User: The target is the UPF0102 protein MGEO_03835 from Rhodobacterales.

Target sequence: MHRTNYHAGVSAEQAVARHYQDRGAVLRETRWRGRSGEIDLILSEGDRVVFVEVKKSRTHAQAVQRVTARQIGRIMRSAEDYLGRCPAGALTDARLDVALVDAEGRIDILPNASMGF

Starting nanobody, numbered sequentially rather than by an antibody scheme: EVQLVESGGGVVQPGGSLRLSCAASGFTDSILAMYWYRQAAGIERELIASILLGGLINYVDSVKGRFTISRDNSENTMYLQMNSLRAEDTGLYYCASVTPGGRSDRGHRFDYWGQGTLVTVSS

A model of the two together, with the target as the first chain:
């Protein structure tokens, strides 16, 4: 089965990680814990760090409606902890994406969900 | 079939206001997210504001407090109210959208783009 449409025995986070890796990203962390909570995926695109929140629902429309400002804020605070480990620290080029996964494992990416980096 | 049409651009003095519209037509599914980009001469397009179907809104720092994005889901229209305009805001303003099952990759492409509306801020 194709990785992006395969959902039996494969978590949404694993499918999303492969989606980014197939497009040249390098997976750095999964379910990484910062002081304000867990970050689902952390990847790199060259020098850029990409934080990913994975939302799975029956449909992409249902998934996107579960994205809240409070949740994004918690993820951003934990991302700051991670960036403190990077050579450029707070100046590291970074973004936050939301990956939406439907019941059939189809992935849509909403880029730059925070714009706060 | 699917179209995004920007309107509301024009020439204004510094400190002035404009209201941009992005009318979406031909969609059969929910629009998951809508975005405003701008492009000044010789520069790559800059993402400036976004609104998700669930209502989450984000702005780039350079426009925060001056620009307001909103969305009328009954008319599939997104708006950008631009206040306190500066010369640096001059450029071609585009809207973009993401729909279910559409194509997107790493924040560089969207399923649908408008043709743009020109905003010129000059004395």
């Amino acid at each position: 089965m194709h990785r992006t449409n395969y959902h039996a025995g494969v978590s949404a986070e694993q499918a999303v990680a492969r989606h980014y890796q197939d497009r040249g990203a390098v997976l750095r962390e999964t379910r990484w814990r910062g002081r304000s909570g867990e970050i689902d995926l952390i990847l790199s695109e060259g020098d850029r760090v990409v934080f990913v929140e994975v939302k799975k629902s029956r449909t992409h429309a249902q998934a996107v409606q579960r994205v809240t400002a409070r949740q994004i804020g918690r993820i951003m605070r934990s991302a700051e902890d991670y960036l403190g480990r990077c050579p450029a620290g707070a100046l590291t080029d970074a973004r936050l994406d939301v990956a939406l996964v439907d019941a059939e494992g189809r992935i849509d990416i909403l880029p730059n969900a925070s714009m706060g980096f | 079939e699917v179209q995004l049409v920007e309107s509301g651009g024009g020439v204004v003095q510094p400190g002035g206001s404009l209201r941009l519209s992005c009318a979406a037509s031909g969609f059969t599914d929910s629009i998951l997210a809508m975005y405003w980009y701008r492009q000044a001469a010789g520069i790559e397009r800059e993402l400036i504001a976004s609104i998700l179907l669930g209502g989450l809104i984000n702005y780039v720092d350079s426009v925060k407090g001056r620009f307001t994005i909103s969305r009328d889901n009954s008319e599939n229209t997104m708006y950008l109210q631009m206040n306190s305009l500066r010369a640096e805001d001059t450029g071609l303003y585009y809207c973009a959208s993401v729909t279910p099952g559409g194509r997107s990759d790493r924040g560089h492409r969207f399923d649908y783009w408008g043709q743009g509306t020109l905003v010129t801020v000059s004395s």

Reply: All structures and outcomes here are computed predictions, with no experimental confirmation.

User: Is binding diminished in the nanobody mutant with Ser30Thr and Leu52Phe?

Reply: No, predicted binding is enhanced, and this mutant becomes the template for further mutations. In CDR1, Thr30 rests against target Ala61, which serine only grazes. In CDR2, Phe52 keeps leucine's contacts with target Val64 and Leu110 and trades Val67 for Ala113. The ring may fill this hydrophobic patch better, though either mutation could be responsible.

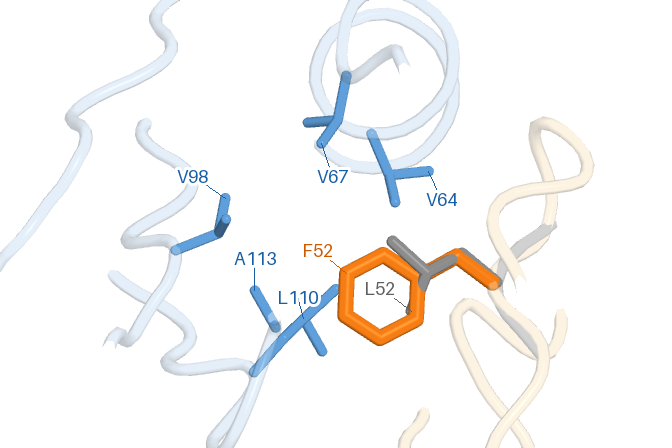
Leu52Phe near target Val64, Val67, Leu110 and Ala113, with the old side chain gray, the new one orange and target residues blue. The close-ups each come from a single predicted structure, whose polar contacts are dashed; the text goes by what most predictions agree on, which may be fewer bonds.

User: Is Leu32Gln with Tyr35Met and Gly54His a favourable change?

Reply: No, it is predicted to be very unfavourable. In the template's CDR1, Leu32 lies against target His60 and Ala61, and Tyr35 hydrogen-bonds to the backbone of target Pro111. Methionine cannot donate that bond, but the mutant has no reliable placement to confirm a cause.

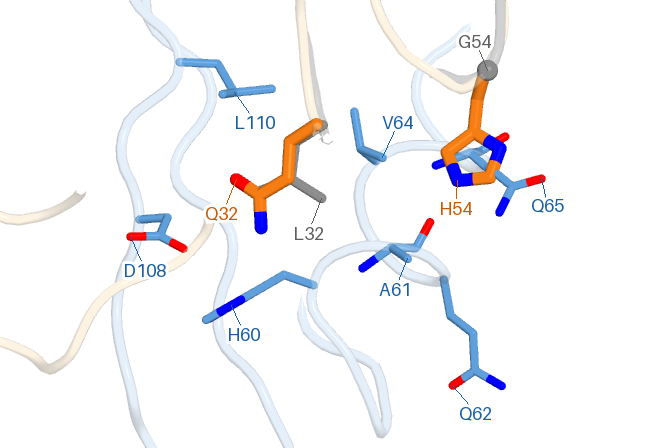
Leu32Gln and Gly54His laid onto the template's pose, near target His60, Ala61, Val64 and Gln65.

User: Do Pro100Ser and His108Asp leave binding unchanged?

Reply: No, modelled binding goes up, and both CDR3 mutations join the template. Ser100 hydrogen-bonds to target His60, which proline only brushes, while binder position 108 has no lasting contact before or after. The new hydroxyl is a plausible cause, though it is not tested alone.

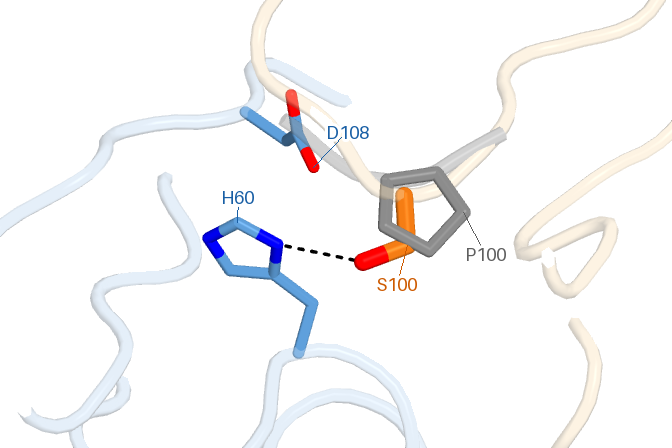
Pro100Ser beside target His60 and Asp108.

User: Do Ala33Met and Tyr59Met favour binding or disfavour it?

Reply: They strongly disfavour it in the prediction. Binder residue 33 still touches target Leu110, and residue 59 still skims target Met115. Tyr35, however, stops packing against target Pro111, so the longer Met33 may disturb the fit nearby.

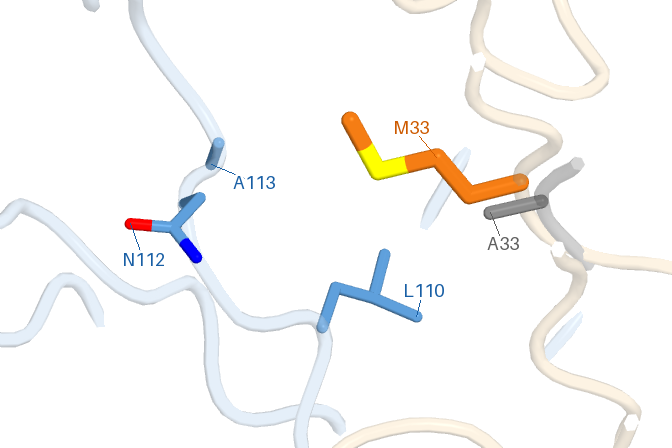
Ala33Met beside target Leu110, Asn112 and Ala113.

User: Would Leu32His, Gly54Asn and Gly102Val tighten or loosen the grip?

Reply: They are expected to loosen it greatly, leaving no dependable pose. The template's Leu32 nestles among target His60, Ala61, Leu100, Asp108 and Leu110, and the Gly102 backbone hydrogen-bonds to target Asp108. A polar ring may suit leucine's site poorly, and replacing glycines could strain the loops.

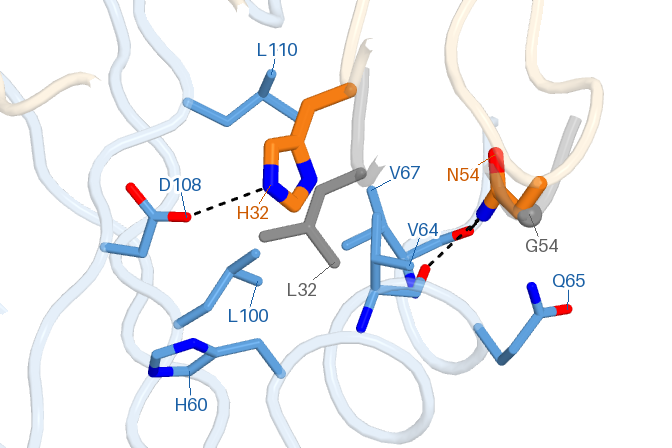
Leu32His and Gly54Asn near target His60, Val64, Gln65 and Leu100.

User: So if I introduce Thr30Trp, Phe52Val and Arg106Glu, does binding go down?

Reply: Yes, predicted binding drops sharply, and the pose is uncertain. Valine probably cannot span Phe52's hydrophobic patch. Glutamate also puts a negative charge where binder Arg106 grazes target Arg23, but the three effects cannot be separated.

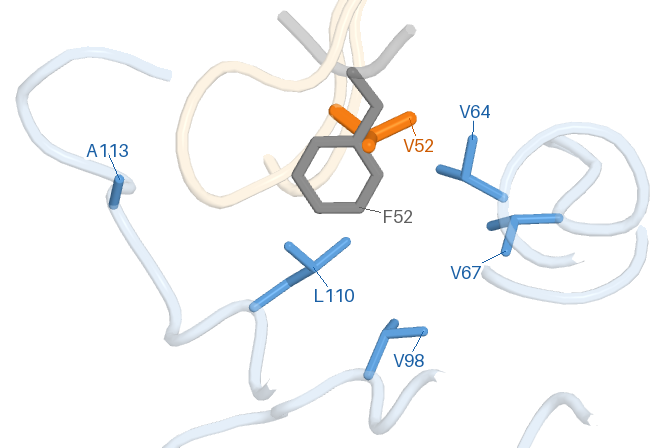
Phe52Val near target Val64, Val67, Leu110 and Ala113.

User: Is binding diminished with Tyr35Leu, Phe52Ile and Asn58Thr?

Reply: Yes, computed binding is greatly diminished, and the nanobody sits differently. Leu35 loses tyrosine's hold on target Pro111, and Ile52 retains only target Val64. Thr58 packs against target Leu110, Pro111 and Ala113 but lacks asparagine's hydrogen bond to the Ala113 backbone. That packing apparently cannot make up for the lost rings and bonds.

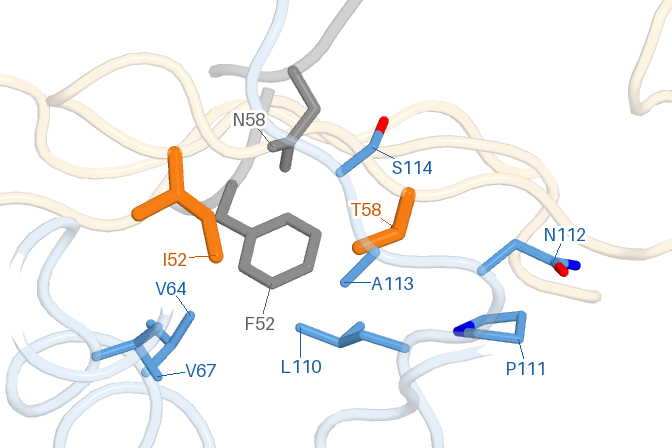
Phe52Ile and Asn58Thr near target Val64, Leu110, Pro111 and Ala113.

User: Is Val98Tyr with Asp105Ser a favourable change?

Reply: No, the prediction is unfavourable. Tyr98 keeps valine's contact with target Leu110 and reaches Pro111, while binder Tyr35 loses its hold there, suggesting that the rings compete. Ser105 also gives up aspartate's salt bridge to target Arg23.

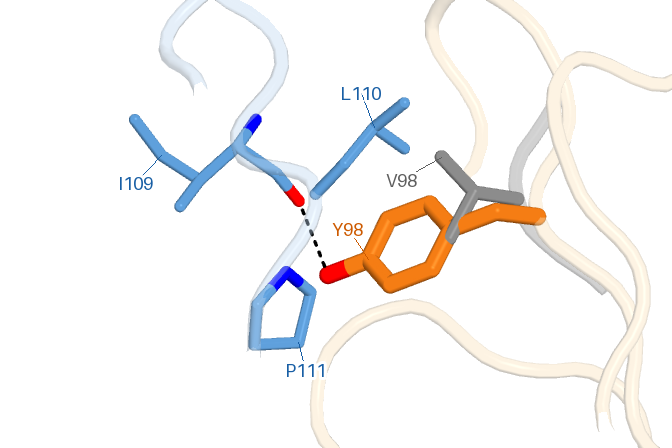
Val98Tyr beside target Ile109, Leu110 and Pro111.

User: Do Val98Leu and Thr99Lys leave binding unchanged?

Reply: No, modelled binding goes down. Leu98 meets target Leu110 as valine does, and Lys99, like threonine, only brushes target Asp108, forming no salt bridge. The contacts do not explain the decline.

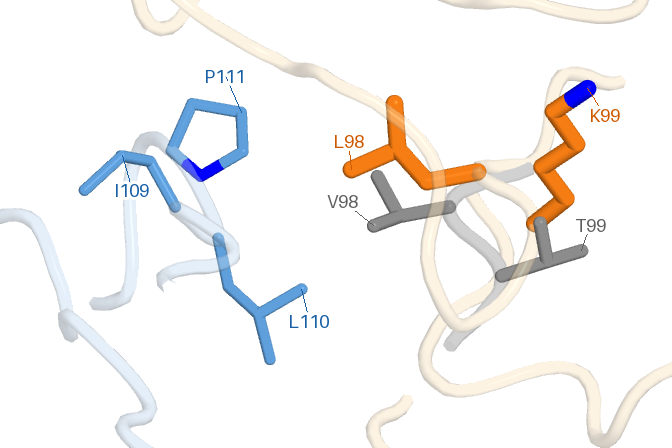
Val98Leu and Thr99Lys near target Ile109, Leu110 and Pro111.

User: Do Leu56Asn, Tyr59Val and Ser100Tyr favour binding or disfavour it?

Reply: They are predicted to disfavour it heavily, and the pose shifts. Leu56's packing against target Ala69 gives way to glancing contacts from the polar asparagine. Tyr100 leans on target His60 and hydrogen-bonds to target Arg106, but serine's bond to His60 is gone. Either loss could contribute.

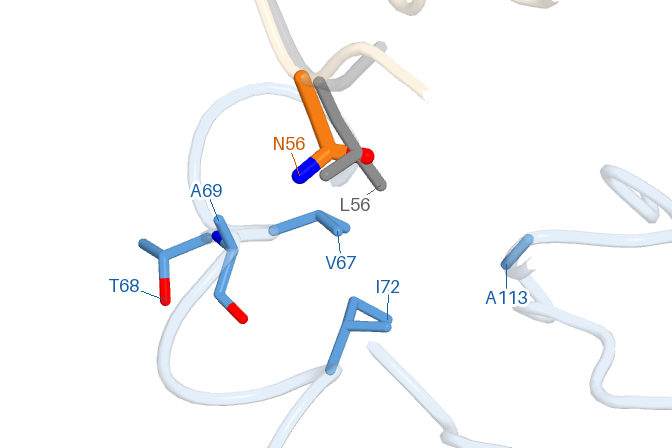
Leu56Asn among target Val67, Thr68, Ala69 and Ile72.

User: Would Leu32Met and Val98Phe tighten or loosen the grip?

Reply: Loosen it greatly, according to the prediction. Met32 gains target Val64 but loses target Asp108 and Leu110. Phe98 keeps valine's contact with Leu110, while binder Ala33 loses its own. Both replacements are hydrophobic, so shape seems to matter here.

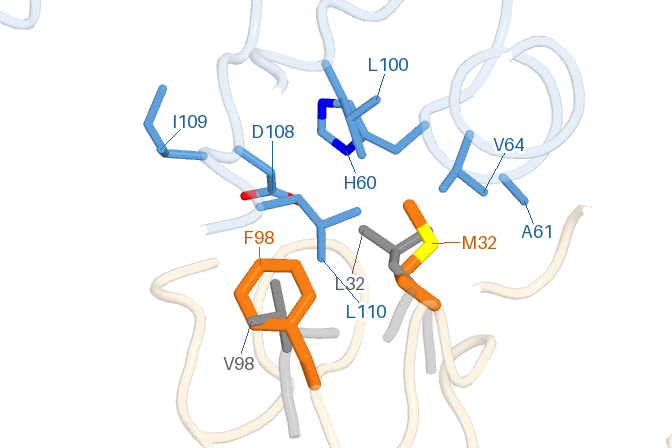
Leu32Met and Val98Phe near target His60, Val64, Leu100 and Leu110.

User: If I introduce Tyr35Ile and Ser104Ile, does binding go down?

Reply: Yes, computed binding drops steeply, with no trustworthy pose. In the template, Tyr35 and Ser104 hydrogen-bond to the target backbone at Pro111 and Ile109, respectively. Isoleucine has no hydroxyl for either bond, which may explain the fall.

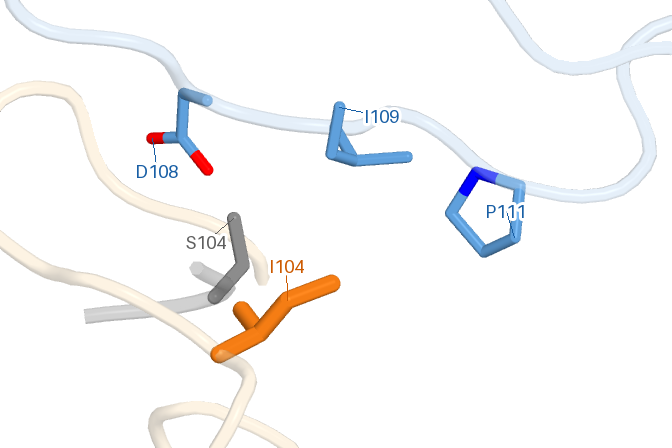
Ser104Ile near target Asp108, Ile109 and Pro111.

User: Is binding diminished with Leu32Ile and Gly54Leu?

Reply: Yes, predicted binding is severely diminished, and the mutant cannot be placed reliably. Isoleucine branches closer to the backbone and may fit Leu32's site poorly. Gly54 just touches target Val64 and Gln65, where there may be no room for a side chain.

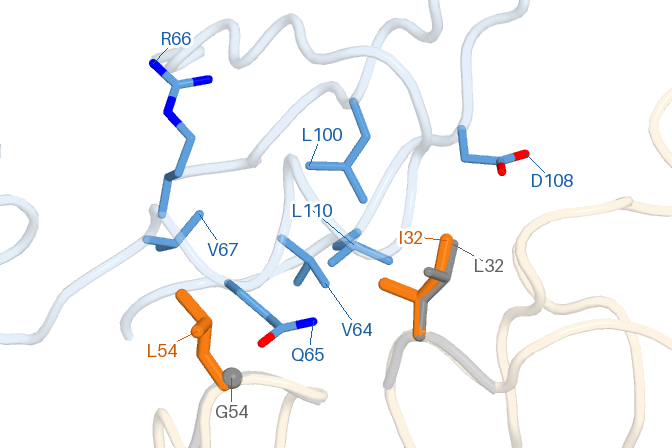
Leu32Ile and Gly54Leu laid onto the template's pose, near target Val64, Gln65, Leu100 and Leu110.

User: Are Thr99Val, Gly107Thr and Phe110Pro favourable together?

Reply: Yes, they are predicted to be favourable, and all three enter the template. Where glycine has no stable contact, Thr107 packs against target Tyr20 and hydrogen-bonds to Glu45, as suits a side chain bearing both methyl and hydroxyl groups. The binder's Ser104 backbone also gains a bond to target Arg23. These gains may outweigh Pro110 merely grazing target Pro111, where phenylalanine packs. Val99 stays marginal beside target Asp108.

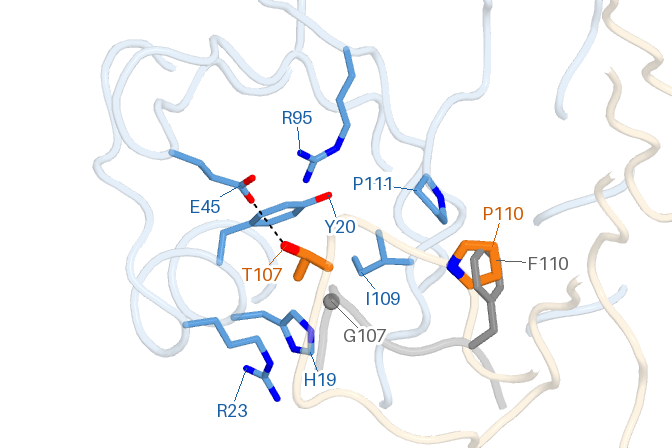
Gly107Thr and Phe110Pro near target Tyr20, Arg23, Glu45 and Pro111.

User: Do Leu32Lys and Asn58Tyr leave binding unchanged?

Reply: No, expected binding falls a long way, and the pose is unresolved. Lysine would bring a charge into Leu32's partly hydrophobic site beside target Leu100. Tyrosine is probably too long to reproduce Asn58's bond to the backbone of target Ala113.

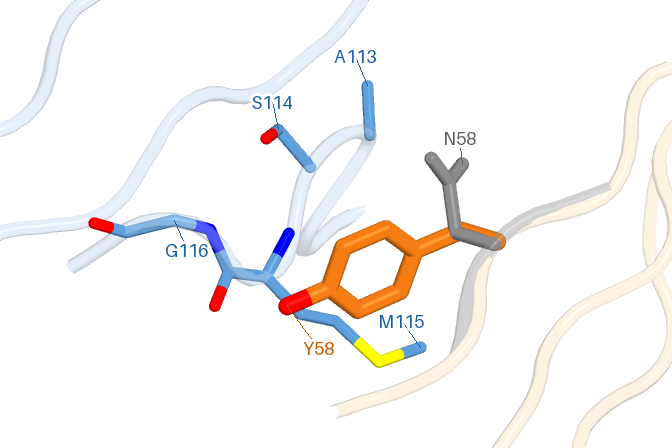
Asn58Tyr laid onto the template's pose, near target Ala113, Ser114 and Met115.

User: Do Tyr35Arg and Gly101Gln favour binding or disfavour it?

Reply: They strongly disfavour modelled binding. Arg35 keeps the hydrogen bond to target Pro111 but loses tyrosine's packing, hinting that the ring matters too. Gln101 preserves glycine's backbone bond to target Asp108, while binder Ser104 loses its bond to target Arg23.

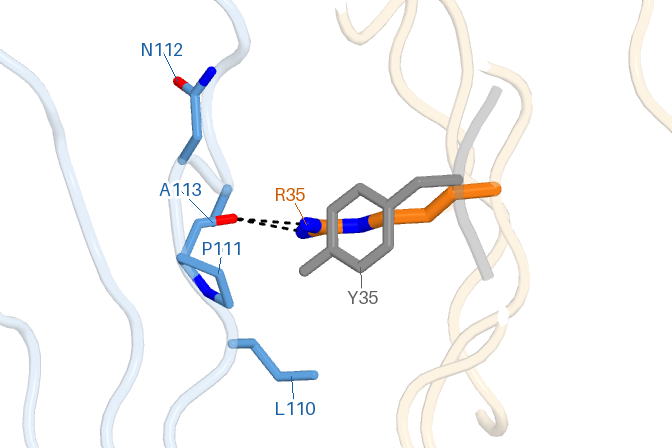
Tyr35Arg beside target Leu110, Pro111 and Asn112.

User: Which design is best overall?

Reply: The template carrying Ser30Thr, Leu52Phe, Thr99Val, Pro100Ser, Gly107Thr, His108Asp and Phe110Pro. It is predicted to bind far better than the starting nanobody, with a confidently modelled interface.

Final sequence: EVQLVESGGGVVQPGGSLRLSCAASGFTDTILAMYWYRQAAGIERELIASIFLGGLINYVDSVKGRFTISRDNSENTMYLQMNSLRAEDTGLYYCASVVSGGRSDRTDRPDYWGQGTLVTVSS

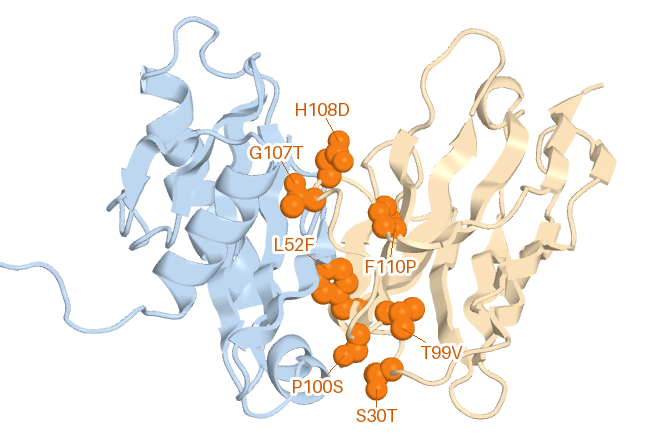
The final complex, with the target pale blue, the binder pale orange and side chains that differ from the start as orange spheres.

User: What does this target want from a binder?

Reply: The predictions favour closely fitted hydrophobic side chains over target Val64, Leu100, Leu110 and their neighbours: leucine at binder positions 32, 53 and 56, phenylalanine at 52, and compact Ala33 and Val98. Around these, they favour hydrogen bonds from binder Tyr35 and Asn58 to the target backbone, and small hydroxyl side chains in CDR3, with Ser100 reaching target His60 and Thr107 reaching target Glu45.

They argue against replacing binder Leu32, Tyr35 or Asn58, shrinking Phe52, or enlarging Ala33, Gly54 or Val98. Every mutant combines mutations, so each preference for a single position remains an inference.